# Shaping a minibinder against a DUF4258 protein

The target is a DUF4258 domain-containing protein from Propionibacteriaceae, and the sequence here may be just one domain of it. The binding site spans several strands, the end of a helix, nearby loops and the N-terminus. All structures and outcomes below are model predictions, not experimental results.

Target sequence: MKLKLTQAARKHRIGAARIAHVVSTSQPTVGVRPSGEPEYYWIGGDDRGLELEIVGVLVQTDGEPTMLIIHAMPTALRRK

Starting binder, 65 residues: MDFAAMDAKSPEFRRELKRAIERERRRAGGSRAAFSRALNRILQRRFSPEQKQVFFLVVAEVLKS

This is the structural model for those sequences.
Amino acid sequence: MKLKLTQAARKHRIGAARIAHVVSTSQPTVGVRPSGEPEYYWIGGDDRGLELEIVGVLVQTDGEPTMLIIHAMPTALRRK
Amino acid sequence: MDFAAMDAKSPEFRRELKRAIERERRRAGGSRAAFSRALNRILQRRFSPEQKQVFFLVVAEVLKS
Repeated sequence: MKLKLTQAARKHRIGAARIAHVVSTSQPTVGVRPSGEPEYYWIGGDDRGLELEIVGVLVQTDGEPTMLIIHAMPTALRRK
Repeated sequence: MDFAAMDAKSPEFRRELKRAIERERRRAGGSRAAFSRALNRILQRRFSPEQKQVFFLVVAEVLKS
């Protein structure tokens, strides 16, 4: 399964390797969007020990399923 | 069913996971909140990274059908 970032997910300049570490080592929660599509949420430490919040959706792109990361941010920067 | 004891690559793991997710979707009766709660209950079992990838694929497969 591939991992790709949207332009929005790059806003805080968190690289794919840090995101992949959180996704692989953390337990997600899942929501079902009004469209019926699942949306996955992670909060966990990256390979440097910094806590990230990450949102992804699974999409099919030509052949291989892809986890498309639509949001990634250090939890320390979270705004209400 | 103890999914955590199964090999992520086994056809049995994928098949039984798909059956469980389909059952929960039918039980939810169109309620997204009920289905989300059911999916999260399944995920709260500690899946390996490989088992989690199968979970994501199976959920997408079920929702696509």

Binder helix 2 lies along the target's strand from T29 to V32, while helix 3 reaches target residues including M1, P28, P38, Y40 and P65. Every replacement is in the binder, and each mutant is made from and compared with the running best, initially the starting design.

## Helix 2 and its neighbors

R32A+N40V+L43I alters helix 2, where R32 packs on target V32 and P34, N40 touches target T29 and hydrogen-bonds to the V30 backbone, and L43 meets target Q27, P28 and V30. The mutant ranks far worse. No reliable binding pose emerges, and the blame cannot be divided among the replacements.

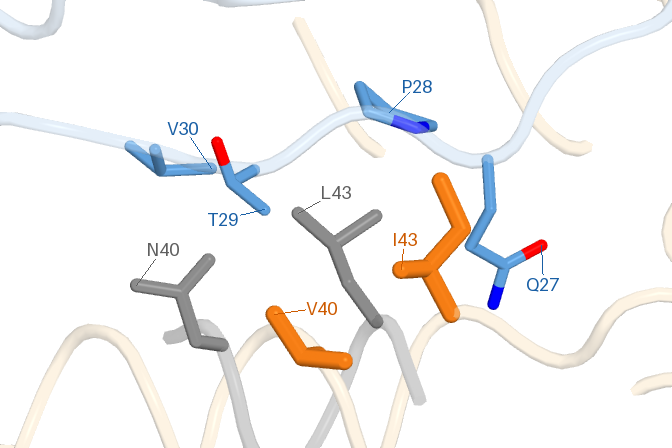
L43I and N40V beside target Q27, P28, T29 and V30, with old side chains gray, new ones orange and target residues blue. Dashes in these pictures mark polar contacts in a single prediction; the text follows the consensus of the predictions, so the two can differ.

S36A+P49Q+L57F spans both helices. S36 hydrogen-bonds to the backbone of target V32, P49 grazes target S24, and L57 rests on target P65. This mutant scores above the start and becomes the running best. A36 packs on target G31, Q49 hydrogen-bonds to the target's S24 backbone, and F57 touches target L58 as well as P65. Any of these could contribute.

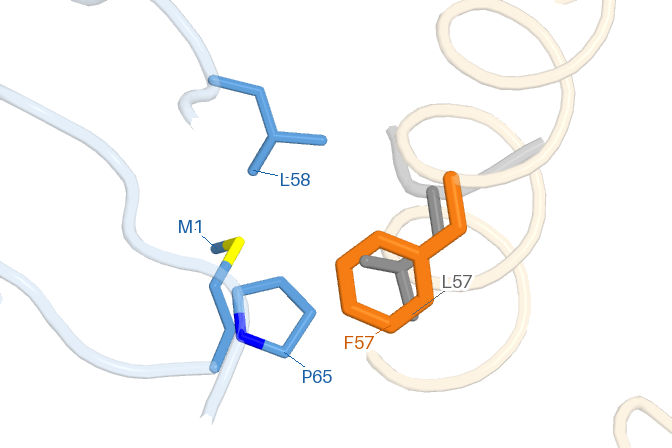
L57F with target M1, L58 and P65.

R46L changes a loop residue with no lasting target contact. The replacement is computed to be favorable and is carried forward. L46 only brushes target Q27, though binder A36, N40 and L43 gain packing along the target strand. The benefit may be indirect, perhaps from removing a charge.

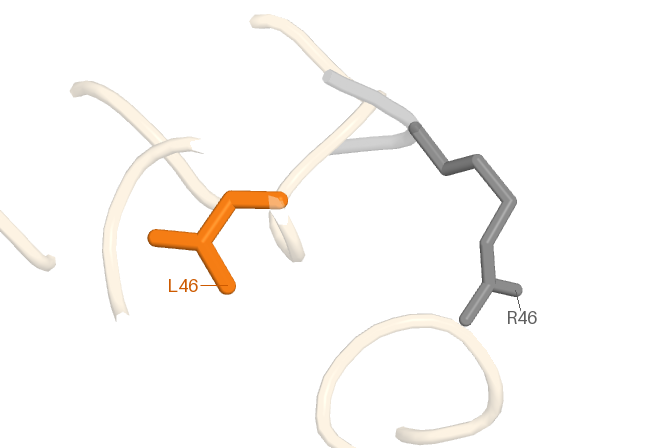
R46L, with the old binder laid onto the new pose and no target residue close enough to draw.

In R32Q+L43F+F57R, the outgoing residues touch target V32 and P34 (R32), Q27 through V30 (L43), and M1, L58 and P65 (F57). The result scores far below the running best, with no dependable pose. Crowding at 43 and a charge against a nonpolar patch at 57 are plausible, unseparated causes.

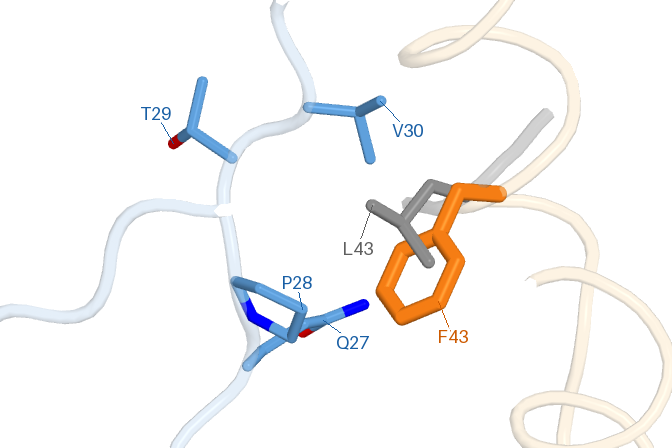
L43F with target Q27, P28, T29 and V30.

L43Q+F56L changes the same leucine together with F56, which covers target M1, P28, Y40, W42 and M67. This mutant is expected to be a much weaker binder. Q43 hydrogen-bonds to the target's P28 backbone but leaves T29 and V30. L56 keeps target P28 and Y40, adding a backbone hydrogen bond to the latter. The new bonds apparently cannot offset lost packing.

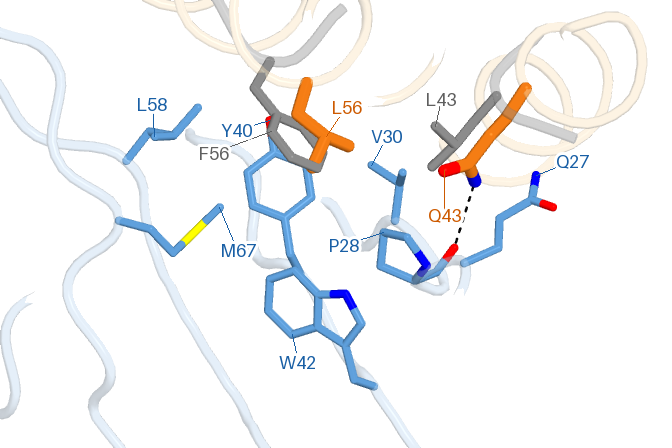
F56L and L43Q with target Q27, P28, V30, Y40, W42, L58 and M67.

L43A, on its own, trims the side chain lying across target P28, T29 and V30. It ranks far worse. Alanine retains the backbone hydrogen bond to target Q27 but none of the packing. Leucine's nonpolar bulk therefore seems important, and its loss could also explain the preceding mutant.

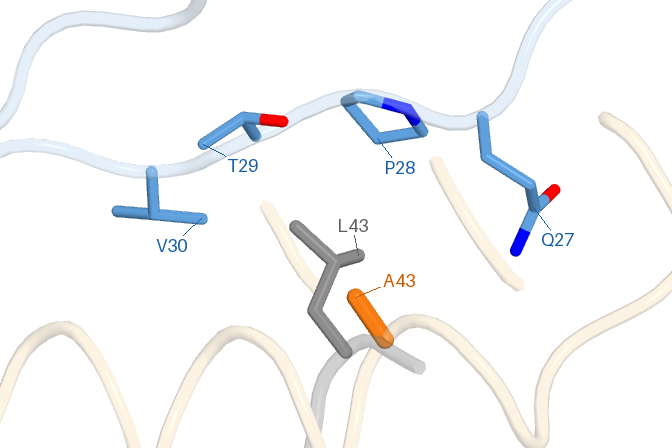
L43A with target Q27, P28, T29 and V30.

A36G+N40F+L46I replaces the alanine on target G31 and V32, the asparagine bonded to the target's V30 backbone, and the leucine near target Q27. The combination is computed to be strongly unfavorable, and the binder cannot be placed with confidence. Glycine tends to destabilize helices and phenylalanine cannot make asparagine's hydrogen bond, so either may be responsible.

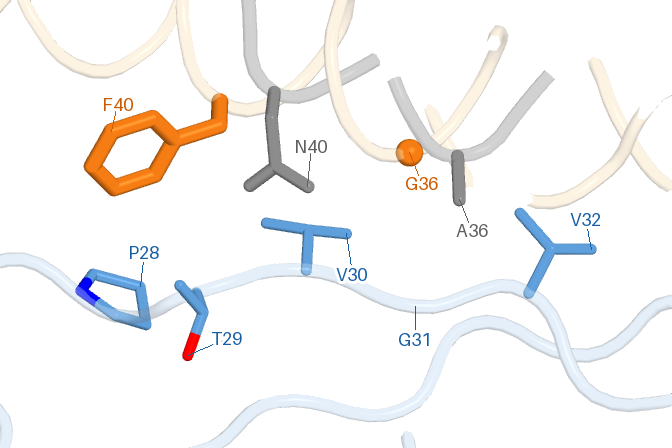
N40F and A36G with target P28, T29, V30, G31 and V32.

## Helix 3 and its neighbors

Q49P restores the original proline in place of a glutamine that packs on target S24 and hydrogen-bonds to its backbone. The mutant scores below the running best. Proline makes no steady contact and has no hydrogen-bond donor, suggesting that Q49 supplied some of the earlier gain.

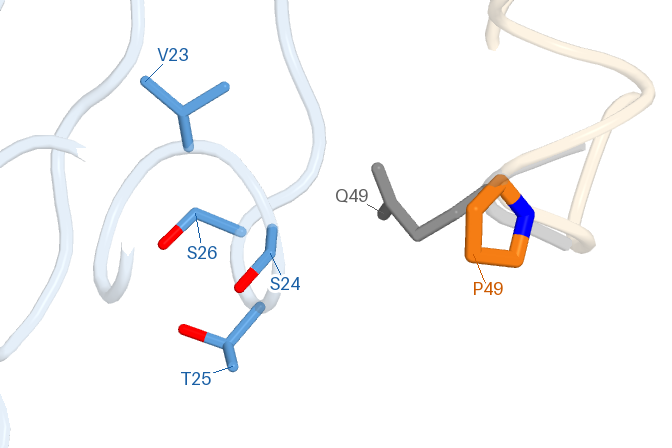
Q49P with target V23, S24, T25 and S26.

N40W+F56Y+A60E changes the partner of the target's V30 backbone, the ring by target Y40 and W42, and an alanine just reaching target L58. It ranks much worse and yields no trustworthy pose. Tryptophan forfeits the amide at 40 and glutamate brings charge toward a leucine, but neither effect is isolated.

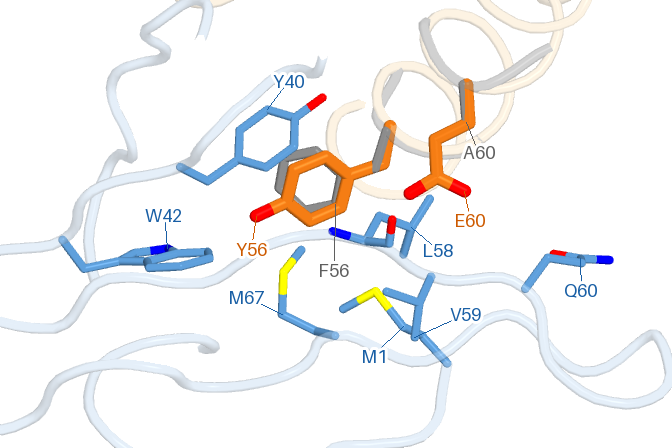
F56Y and A60E, laid onto the earlier design's pose, with target M1, Y40, W42, L58, V59, Q60 and M67.

F57Y adds a hydroxyl to the ring on target M1, L58 and P65. The ranking hardly moves, so F57 stays. Tyrosine preserves that packing and hydrogen-bonds to the target's M1 backbone, while binder Q44 loses its bond to target P28. These changes may cancel.

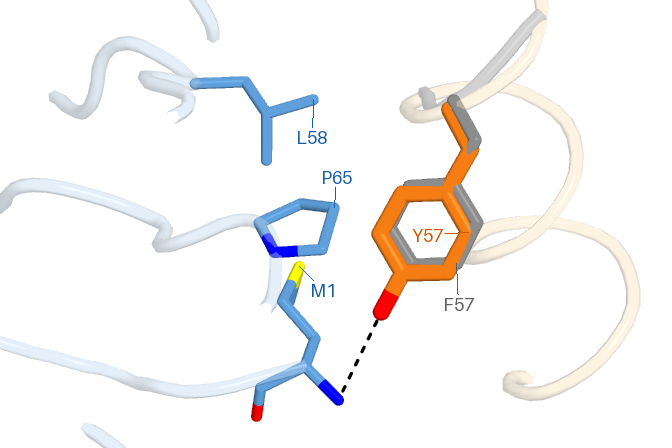
F57Y with target M1, L58 and P65.

L46T+F56Y alters the loop residue skimming target Q27 and the ring on target M1, P28, Y40, W42 and M67. The mutant scores about level and is not kept. T46 remains peripheral, and Y56 holds the same partners except target W42. Tyrosine seems tolerated, which points to N40W or A60E in the earlier triple mutant.

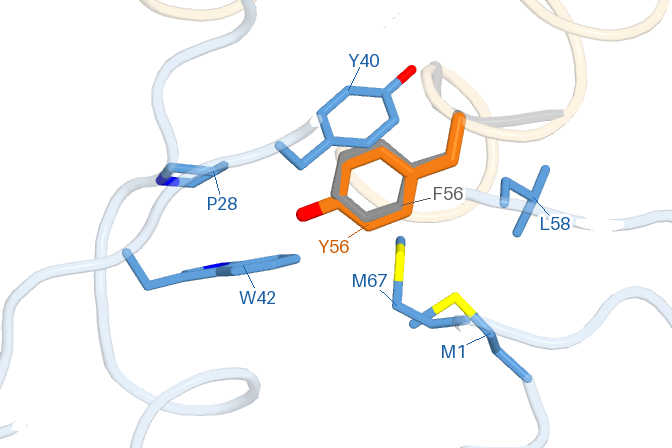
F56Y with target M1, P28, Y40, W42, L58 and M67.

## Positions 56 and 57

F56L+F57L removes adjacent rings, one around target Y40 and W42, the other on target M1, L58 and P65. This mutant is expected to be a stronger binder and takes over as the running best. L57 keeps its predecessor's partners. L56 touches less, packing on target P28 and Y40, but gains a backbone hydrogen bond to that tyrosine. Binder A60 now packs on target L58, so smaller side chains may let the helix settle closer.

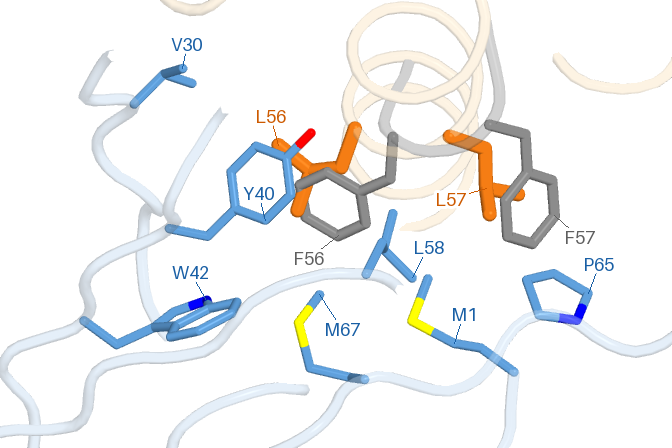
F56L and F57L with target M1, V30, Y40, W42, L58, P65 and M67.

L57F returns the ring to the position touching target M1, L58 and P65. It is computed to be unfavorable. The partners are unchanged, so the contacts offer no explanation. Leucine may simply fit better, and L57F may not have helped the first improvement.

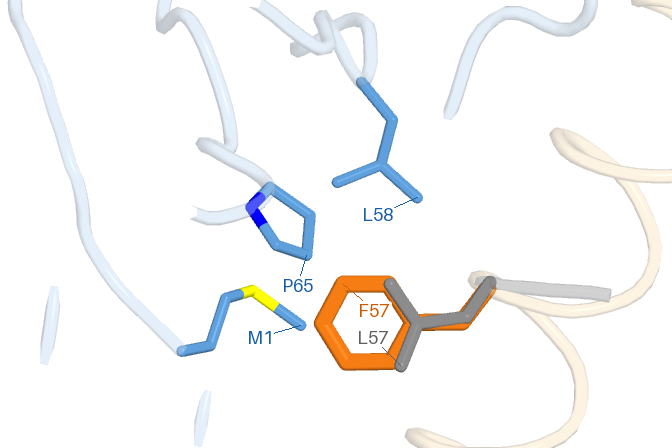
L57F with target M1, L58 and P65.

L56F+K64R exchanges the leucine on target P28 and Y40 and a lysine hydrogen-bonded to target Q60. It ranks about the same, leaving the running best in place. F56 regains target M1, W42 and M67, but R64 scarcely reaches target Q60, and binder L57 and A60 lose target L58. Gains and losses may balance.

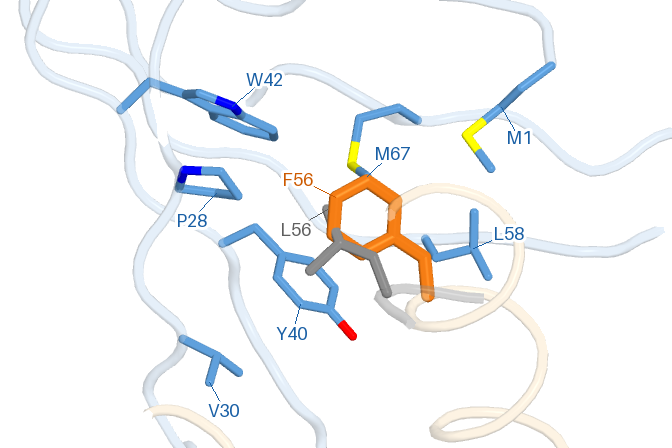
L56F with target M1, P28, V30, Y40, W42, L58 and M67.

## Around the central patch

R32E+K52Y replaces the arginine on target V32 and P34 and the lysine that packs on target Q27 and P28 while hydrogen-bonding to the glutamine. The mutant ranks worse. Y52 keeps those contacts, but E32 no longer reaches target P34, and binder Q53 and L56 lose contacts too. Either charge reversal at 32 or bulk at 52 could be the cause.

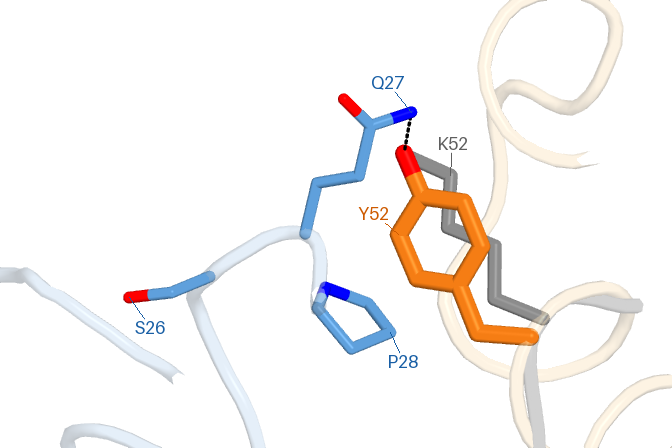
K52Y with target S26, Q27 and P28.

L63V shortens a side chain resting on target P38. Its computed effect is neutral, and L63 is retained. Valine still packs on the proline, so the extra length seems unnecessary.

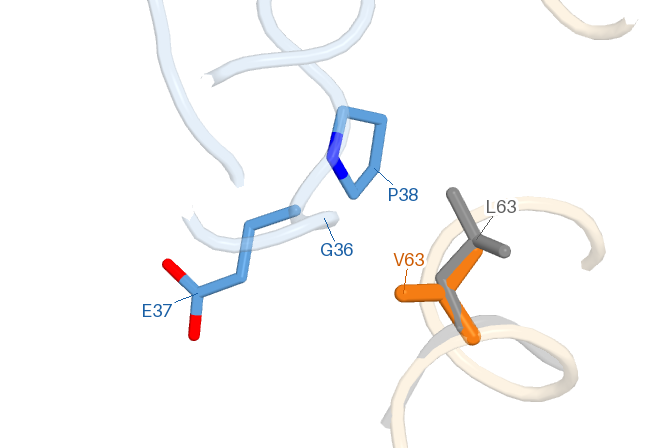
L63V with target G36, E37 and P38.

## The whole interface

The best design overall carries S36A+R46L+P49Q+F56L, with position 57 back at its original leucine. It ranks far better than the start, and its interface is predicted with confidence.

Best design: MDFAAMDAKSPEFRRELKRAIERERRRAGGSRAAFARALNRILQRLFSQEQKQVFLLVVAEVLKS

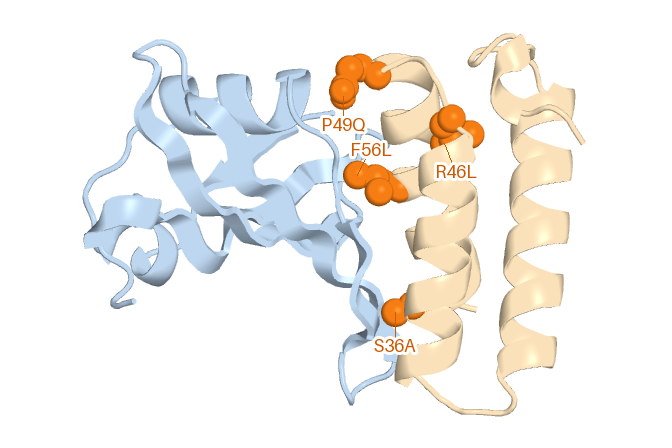
The final complex, with the target pale blue, the binder pale orange and side chains that differ from the start as orange spheres.

On helix 2, the predictions favor leucine at binder position 43 against target P28, where trimming to alanine is very costly. They also support keeping N40 bonded to the target's V30 backbone and R32 on target V32 and P34, although these were only changed in combinations. In the loop, uncharged leucine is favored over arginine at 46.

On helix 3, they favor glutamine over proline at 49, beside target S24, and leucine over phenylalanine at 57, on target M1, L58 and P65. Position 56, against target P28 and Y40, appears to accept leucine or an aromatic ring, and either leucine or valine at 63 covers target P38. K52 and K64 supply modelled hydrogen bonds to target Q27 and Q60. Avoid shrinking position 43 or pairing phenylalanines at 56 and 57, and be wary of large rings at 40 and charges at 57 or 60, which appear only in combinations that rank far worse.